Engineer: The target is Death-on-curing protein from Pseudomonadota: MSSWRWIRADLVYAVHEIQLARHGGLDGIRDKNAVESALARPEQLDAYGNPKPDTADLAAAYAYGFARNHGFSDGNKRTAWVIARVFLADNGLSLQFSEIDAIHTMESVANGSLEEKQLADWFRQRIV

The starting antibody Fv, numbered sequentially along each chain, is: VH: QVQLQESGPGLVKPSETLSLTCTVSGFSISRAYWHWVRQAPGKGLEWLGVIYHDGDTDYNTPFTSRLTISVDTSKNQFSLKLSSVTAADTAVYYCARNSTSSLVHWGQGTLVTVSS VL: EIVLTQSPDFQSVTPKEKVTITCRASQSVSSFLHWYQQKPDQSPKLLIKHATLLHSGIPSRFSGSGSGTDFTLTINSLEAEDAATYYCQQGKDNPWTFGQGTKLEIK

Co-folded model of the target and the binder:
Amino acid sequence: MSSWRWIRADLVYAVHEIQLARHGGLDGIRDKNAVESALARPEQLDAYGNPKPDTADLAAAYAYGFARNHGFSDGNKRTAWVIARVFLADNGLSLQFSEIDAIHTMESVANGSLEEKQLADWFRQRIV
Amino acid sequence: QVQLQESGPGLVKPSETLSLTCTVSGFSISRAYWHWVRQAPGKGLEWLGVIYHDGDTDYNTPFTSRLTISVDTSKNQFSLKLSSVTAADTAVYYCARNSTSSLVHWGQGTLVTVSS
Amino acid sequence: EIVLTQSPDFQSVTPKEKVTITCRASQSVSSFLHWYQQKPDQSPKLLIKHATLLHSGIPSRFSGSGSGTDFTLTINSLEAEDAATYYCQQGKDNPWTFGQGTKLEIK
Repeated sequence: MSSWRWIRADLVYAVHEIQLARHGGLDGIRDKNAVESALARPEQLDAYGNPKPDTADLAAAYAYGFARNHGFSDGNKRTAWVIARVFLADNGLSLQFSEIDAIHTMESVANGSLEEKQLADWFRQRIV
Repeated sequence: QVQLQESGPGLVKPSETLSLTCTVSGFSISRAYWHWVRQAPGKGLEWLGVIYHDGDTDYNTPFTSRLTISVDTSKNQFSLKLSSVTAADTAVYYCARNSTSSLVHWGQGTLVTVSS
Repeated sequence: EIVLTQSPDFQSVTPKEKVTITCRASQSVSSFLHWYQQKPDQSPKLLIKHATLLHSGIPSRFSGSGSGTDFTLTINSLEAEDAATYYCQQGKDNPWTFGQGTKLEIK
């Protein structure tokens, strides 16, 4: 059995709370199904994807889902970024990146100019 | 430090309107959603409704015709009006702050008695 | 409307023992289930959010588990100060609903 250490729902909510405490923003969740979908997509991709997704694909699925699904009222981008990093770290992988590049990349995801597969490539190039 | 405080008359006559205000300090009212919850003496908690940051509201089904929740951002307050009250509306009324899908900060509660 | 049924309604417990309270939802609430403690003449206090996440400042003897429809609040070593009424609450769908409450007393 090849099993990844998946992101737990309670971790998502804890991370979001920390992002709001540090950076401000509206404290709310109005589309709970969007949050659940973003959480479920990487596991679905792993279960049904062909070819089988790698860790970069899975990290990108998390980050893309949380940033694009807009389940939280604020803090979606920052939460998305942190969740993807935690996924990689929990699975024994490190990411090397510049803060400015990461900010730009996540902004591009949020505004629709960077697609999920491109985000996967971005992660793949930086996994060490 | 976020604090919520309910205020308003503790005694209301039957058929009149119960009116309460929640004053929020230490937090901008425009940064969260806000709820009213009540508890009849010796009974459990009953959710009344929520007001969102944009002024939209959602009320528990039994109260949709009688309940109004509103916000005054200039005073950092939100309020509850419950019309046509009866003895069944006697309860401790709480205001509370929404955090995701839970209620993280509560006021101390105010007892409202409906009696002639 | 999602109905939350707690069990038991009342429990008398010896200090230091493990206490388990259950909450069953009439339909799935995913992880949008929260636990509160209410002491006499006080407002409710958030203990556990999102089924399993301990709220800031809450002692580690409290824990939560479950997802979907079946949830549990556990107090691993009961303290005298834990005598209170406990409520579960779902925030999945409006109207938000609470369980009927579980009153814990000290023997």

Analyst: All structures and binding effects here are computed, not measured.

Engineer: In CDR-H3, heavy N98 grazes target D27 and G28. Light L33 in CDR-L1 has no lasting contact, and light G91 in CDR-L3 hydrogen-bonds to target K32 through its backbone. Does heavy N98E + light L33V + light G91S reduce affinity?

Analyst: No, it raises predicted affinity, and this mutant becomes the reference. Light S91 keeps the backbone bond, heavy E98 only skims target D27, and light V33 stays out of contact. Heavy T100 gains a hydrogen bond to target D27, while light F32 leaves target I29. The benefit may come indirectly, from how the loops settle.

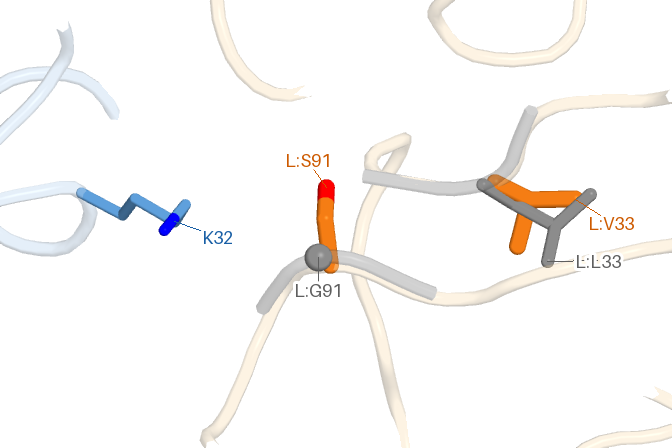
Light G91S + light L33V with target K32, showing old side chains in gray, new ones in orange and target residues in blue. Dashes in these pictures mark polar contacts in a single prediction; the text goes by what most predictions agree on, which may be fewer bonds.

Engineer: Heavy Y33 in CDR-H1 rests on target L26 and G28 and hydrogen-bonds to target S73. Light F32 in CDR-L1 lies against target Y13, K32 and E36. How does heavy Y33E + heavy E98Y + light F32Y look for binding?

Analyst: Very poor; predicted binding deteriorates sharply. No reliable bound arrangement emerges, so contacts cannot explain it. Replacing a packed ring with a charge at heavy 33 is one suspect.

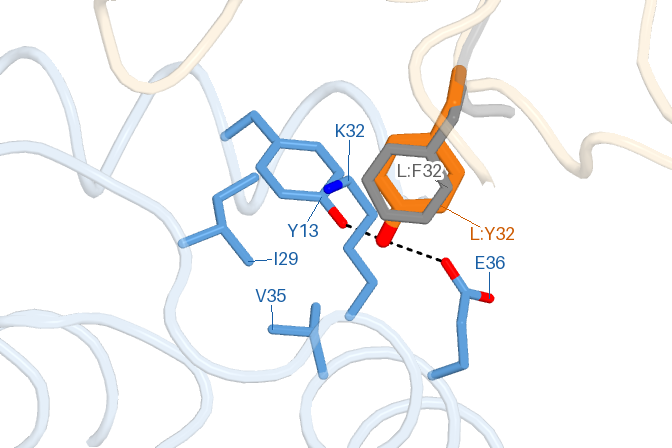
Light F32Y with target Y13, I29, K32 and E36.

Engineer: Heavy R97 in CDR-H3 forms a salt bridge with target D27, and light W96 in CDR-L3 brushes target K32. Does heavy R97Q + light W96L compromise recognition?

Analyst: No, predicted recognition is essentially unaffected, and the reference stays. Neither new residue holds a contact, which suggests this salt bridge is dispensable.

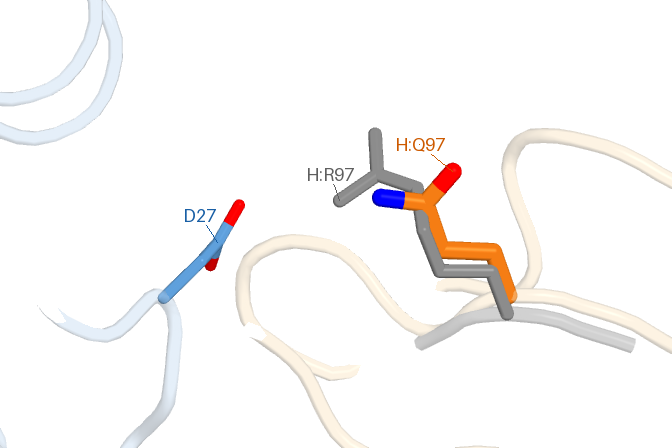
Heavy R97Q with target D27.

Engineer: Next to light F32, light S31 grazes target A9 and Y13. Light P95 in CDR-L3 has no stable contact. Is binding gained or reduced with light S31F + light F32G + light P95V?

Analyst: Greatly reduced, in the prediction. Light F31 meets target Y13, I29 and K32, but light G32 and V95 hold nothing, and heavy T100 loses its packing against target Y13 and a bond to D27. A neighboring ring apparently cannot stand in for light F32 here.

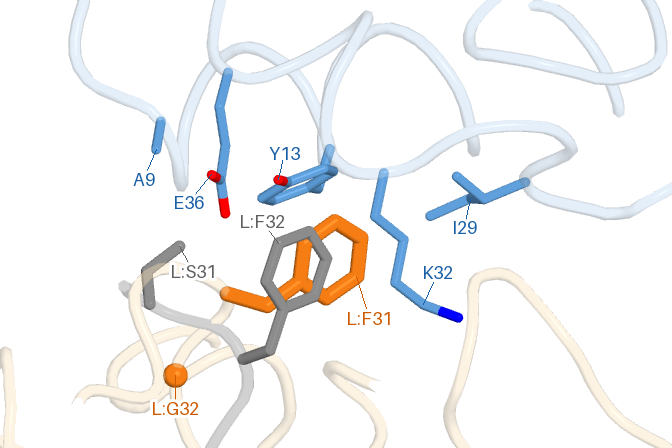
Light S31F + light F32G with target Y13, I29, K32 and E36.

Engineer: Heavy D56 in CDR-H2 has no persistent contact in the reference, and light L53 in CDR-L2 rests on target A14. How does heavy Y33R + heavy D56I + light L53G stack up against the reference?

Analyst: Behind it on predicted binding. Heavy R33 keeps target G28 and bonds to the backbone of target I29, but gives up L26 and S73. Light G53 trades packing for a backbone bond to target D10. The new polar contacts may not repay the lost packing.

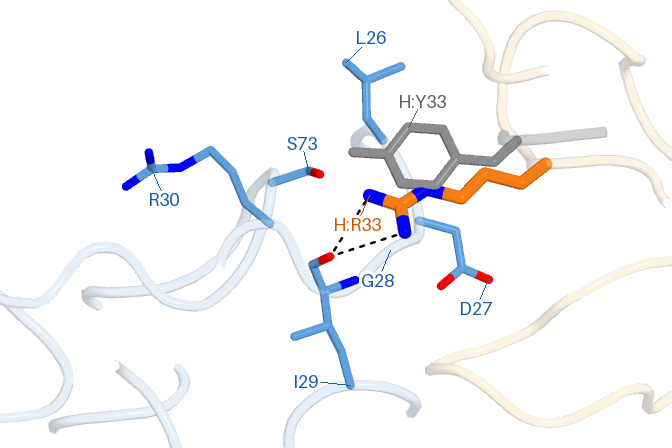
Heavy Y33R with target L26, G28, I29 and S73.

Engineer: Light T52 in CDR-L2 hydrogen-bonds to target D10, and light K92 in CDR-L3 to target N33. Would light F32R + light T52N + light K92Y bind better or worse?

Analyst: Far worse than the reference, as modelled. The antibody sits differently, with light R32 near the similarly positive target R124, light N52 out of contact and light Y92 skimming target P51. Losing the ring and both bonds together probably undermines the original placement.

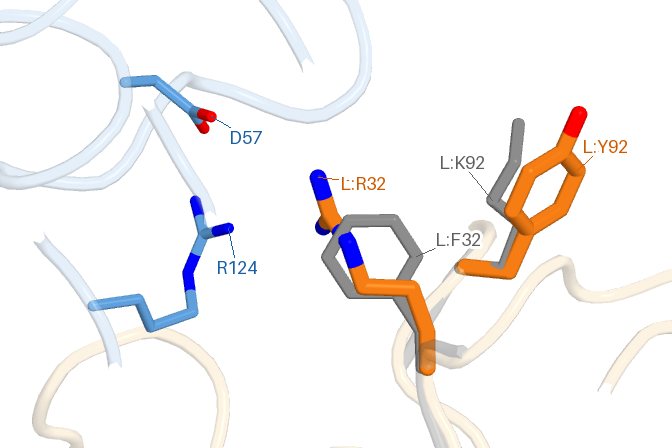
Light F32R + light K92Y with target D57 and R124, the old binder overlaid on the new pose.

Engineer: Heavy T100 in CDR-H3 lies against target Y13 and I29 and bonds to target D27 through backbone and side chain. Does heavy Y33H + heavy T100G + light F32I reduce affinity?

Analyst: Yes, it reduces predicted affinity. Heavy H33 contacts target G28 and R30 without bonding to S73, heavy G100 makes only glancing contact, and light I32 retains just target K32. Heavy H53 picks up target S73 and heavy D54 pairs with target R30, seemingly too little to offset the smaller side chains.

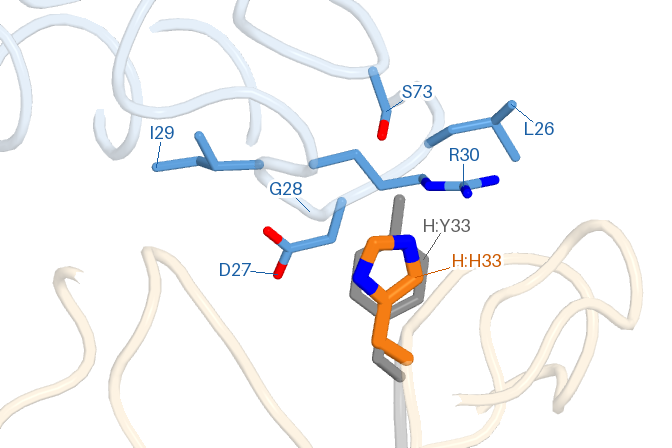
Heavy Y33H with target L26, G28, R30 and S73.

Engineer: Heavy S101 in CDR-H3 brushes target I29 and K32. Light H50 in CDR-L2, like light F32, leans on target Y13. How does heavy S101R + light F32A + light H50D look for binding?

Analyst: Very poor; computed binding falls steeply, with no trustworthy complex to inspect. Stripping both rings from target Y13 could be responsible, as could putting arginine near target K32.

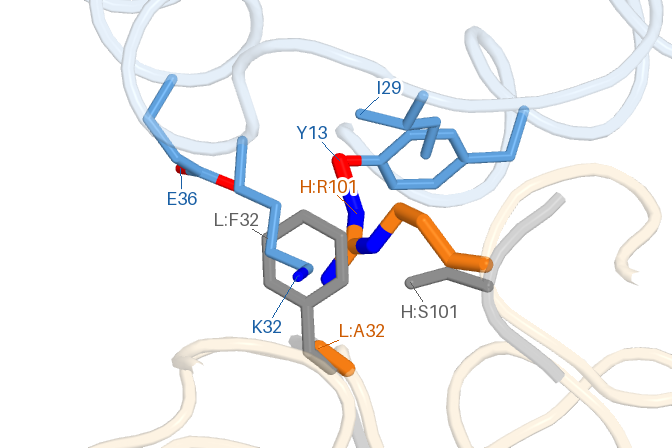
Heavy S101R + light F32A with target Y13, I29, K32 and E36.

Engineer: Heavy A32 in CDR-H1 lightly touches target L26 and D27. Does heavy A32S + light F32G + light K92Y compromise recognition?

Analyst: Yes, predicted recognition is compromised. Heavy S32 behaves much like the alanine, but light G32 loses the ring's contacts and light Y92 loses the bond to target N33. The light-chain changes are the likelier cause.

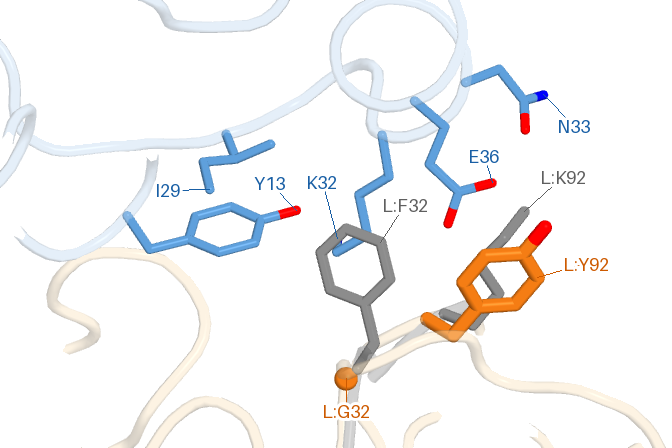
Light F32G + light K92Y with target Y13, K32, N33 and E36.

Engineer: Heavy R31 in CDR-H1 bonds backbone to backbone with target D27. Light K49, a framework residue, forms a salt bridge with target E17. Is binding gained or reduced with heavy R31G + light F32Y + light K49Q?

Analyst: Reduced, by prediction. Heavy G31 preserves the backbone bond. Light Y32 adds a hydrogen bond to target Y13 but leaves E36, and light Q49 scarcely reaches target E17. Losing that charge pair plausibly contributes.

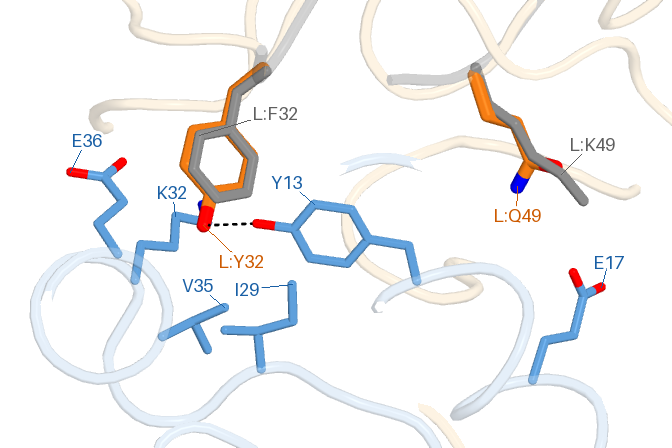
Light F32Y + light K49Q with target Y13, E17, K32 and E36.

Engineer: Light S91 holds target K32 through its own backbone, while heavy Y33 spans target L26, G28 and S73. How does heavy Y33W + light S91Q stack up against the reference?

Analyst: Behind it on modelled binding. Light Q91 keeps its bond and adds packing against target K32. Heavy W33 covers target G28 and I29 but loses L26 and S73, suggesting that tyrosine's shape and hydroxyl matter more than aromatic bulk.

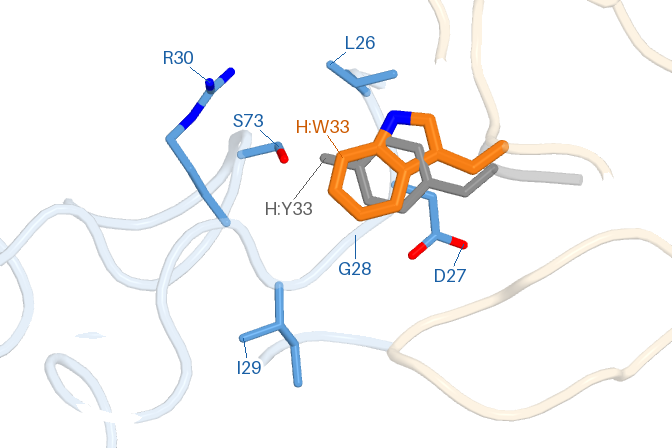
Heavy Y33W with target L26, G28, I29 and S73.

Engineer: Light F32 still covers target Y13, K32 and E36, light L53 meets target A14, and light W96 grazes target K32. Would light F32T + light L53V + light W96Y bind better or worse?

Analyst: Worse than the reference, as predicted. Light V53 shifts to target D10 and light Y96 hydrogen-bonds to target K32, but light T32 hardly touches the target. The missing ring probably outweighs the new bond.

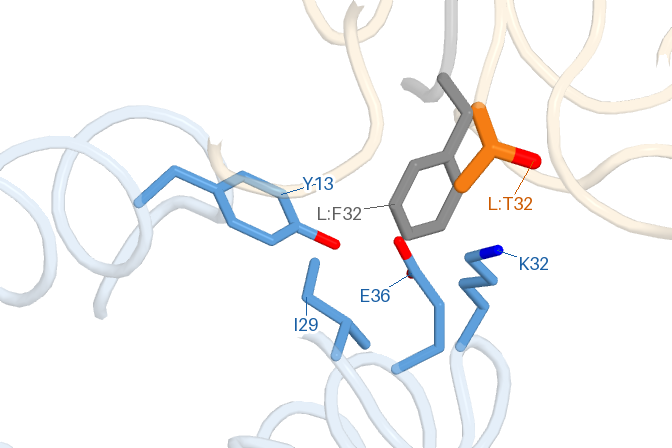
Light F32T with target Y13, I29, K32 and E36.

Engineer: Light H55 in CDR-L2 has no regular contact, whereas heavy T100 engages target Y13, D27 and I29. Does heavy T100E + light H55N + light W96Y reduce affinity?

Analyst: No, it raises predicted affinity, making this the reference. Heavy E100 reaches target H16 and E17, hydrogen-bonding to the histidine. It keeps its backbone bond to target D27, though their negative charges sit close. Light N55 stays out of contact. Light Y96 again bonds to target K32, now with light F32 intact, which may account for part of the gain.

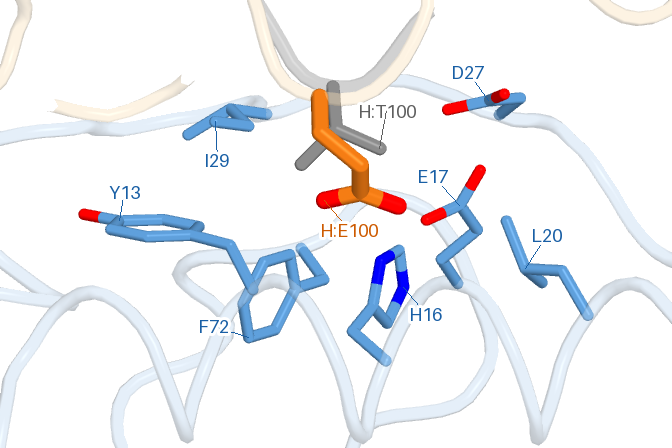
Heavy T100E with target Y13, H16, E17 and D27.

Engineer: Heavy E100 now has those contacts, while heavy I29 in CDR-H1 has none that persist. How does heavy I29V + heavy E100G look for binding?

Analyst: Promising: predicted binding improves, and this becomes the reference. Heavy G100 gives up target H16 and E17 but keeps the backbone bond to D27. Heavy V29 remains out of contact, while heavy R31 gains packing against target L26 and heavy H53 bonds to the backbone of target D27. Relieved repulsion or loop adjustment may help. The earlier loss with heavy G100 may therefore reflect the accompanying ring replacements.

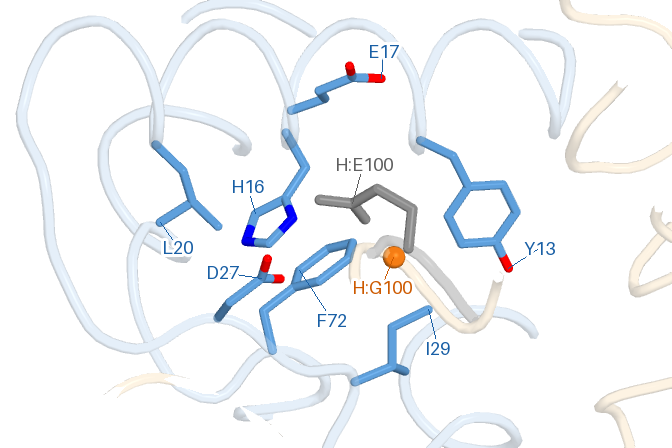
Heavy E100G with target H16, E17 and D27.

Engineer: Heavy R97 pairs with target D27, light H50 rests on target Y13, and light T52 bonds to target D10. Does heavy R97K + light H50R + light T52K compromise recognition?

Analyst: Yes, predicted recognition is severely compromised. Heavy K97 and light R50 keep their partners, but light K52 loses target D10 despite its complementary charge. Light L53 leaves target A14, and heavy G100 loses its backbone bond. Longer side chains may fit poorly between CDR-L2 and the target helix.

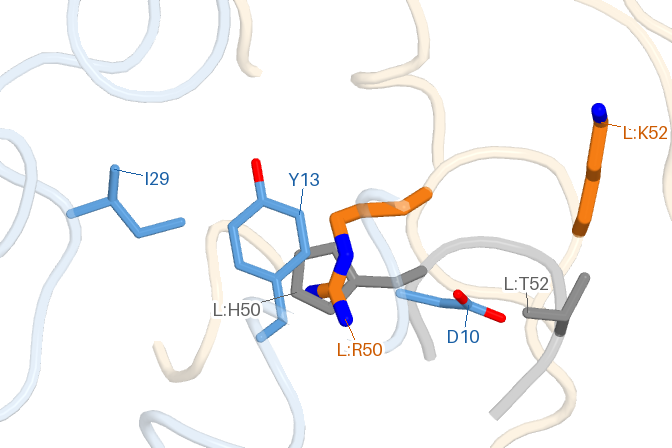
Light H50R + light T52K with target D10, Y13 and I29.

Engineer: Heavy E98 only skims target D27, while light S91 and Y96 bond to target K32. Is binding gained or reduced with heavy E98N + light S91G + light Y96W, which restores their starting residues?

Analyst: Reduced, as computed. Light G91 keeps its bond, but light W96 does not. Heavy N98 and G100 gain bonds to the backbone of target D27 as heavy R31 and H53 lose theirs. Either that rearrangement or the missing tyrosine hydroxyl could be the cost.

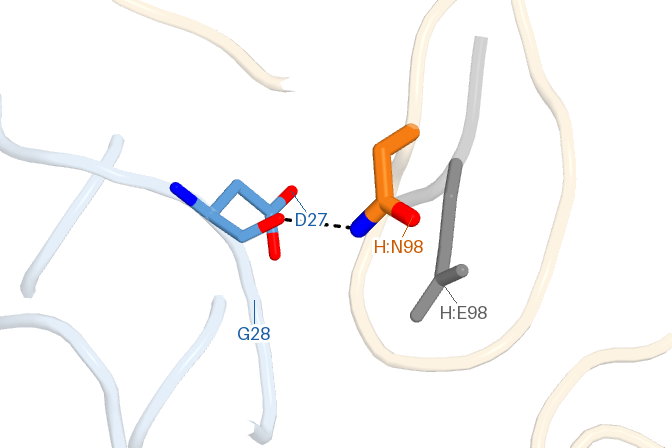
Heavy E98N with target D27 and G28.

Engineer: Heavy H53 in CDR-H2 lies against target L26 and bonds to the backbone of target D27. Light F32 and K49 retain their helix contacts. How does heavy H53Y + light F32Y + light K49N stack up against the reference?

Analyst: Far behind it on predicted binding. Heavy Y53 swaps the bond to target D27 for one to S73. Light Y32 keeps the packing and bonds to target Y13, but light N49 loses the salt bridge to target E17. Again, new hydrogen bonds appear not to compensate for the interactions removed.

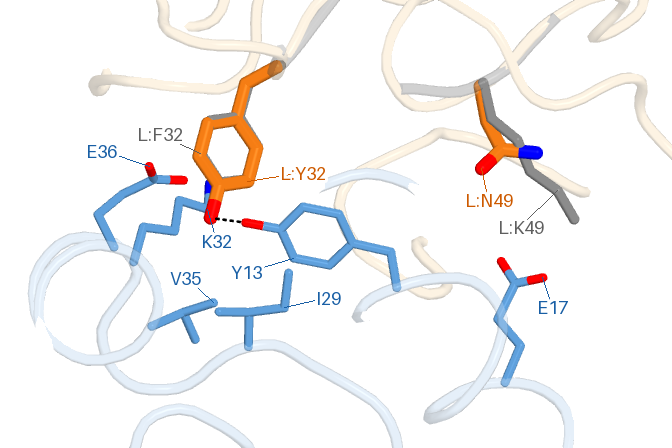
Light F32Y + light K49N with target Y13, E17, K32 and E36.

Engineer: Which design comes out best overall?

Analyst: The one carrying heavy I29V + heavy N98E + heavy T100G + light L33V + light H55N + light G91S + light W96Y. It is predicted to bind far better than the start, with a confidently modelled interface: VH: QVQLQESGPGLVKPSETLSLTCTVSGFSVSRAYWHWVRQAPGKGLEWLGVIYHDGDTDYNTPFTSRLTISVDTSKNQFSLKLSSVTAADTAVYYCARESGSSLVHWGQGTLVTVSS VL: EIVLTQSPDFQSVTPKEKVTITCRASQSVSSFVHWYQQKPDQSPKLLIKHATLLNSGIPSRFSGSGSGTDFTLTINSLEAEDAATYYCQQSKDNPYTFGQGTKLEIK

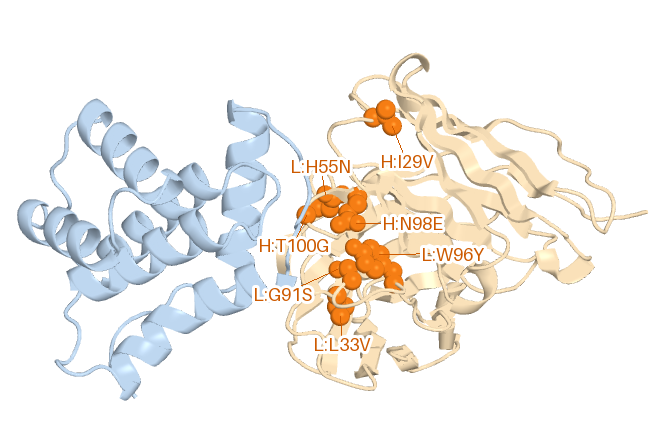
The whole final complex, with the target pale blue, the binder pale orange and side chains that differ from the start as orange spheres.

Engineer: What does this target want from a binder?

Analyst: Along the target's helices, the predictions favor phenylalanine at light 32, against target Y13, K32 and E36. Every mutant replacing it falls behind, even with tyrosine, although no change appears alone, so individual preferences remain inferences. Around it, they favor the light H50 ring on target Y13, a small hydroxyl side chain at light 52 for target D10, and leucine at light 53 on target A14. Lysines suit light 49, facing target E17, and light 92, facing target N33 and E36. Tyrosine at light 96 joins the light 91 backbone in holding target K32.

On the target's loops, they favor tyrosine at heavy 33 for target G28 and S73, and hydrogen bonds to target D27 from heavy H53, heavy S99 and the backbones of heavy 31 and 100. Glycine suffices at heavy 100, and the heavy R97 salt bridge looks optional. The predictions discourage replacing the rings at light 32 and heavy 33, neutralizing light K49 or K92, and putting long positive side chains at light 50 and 52.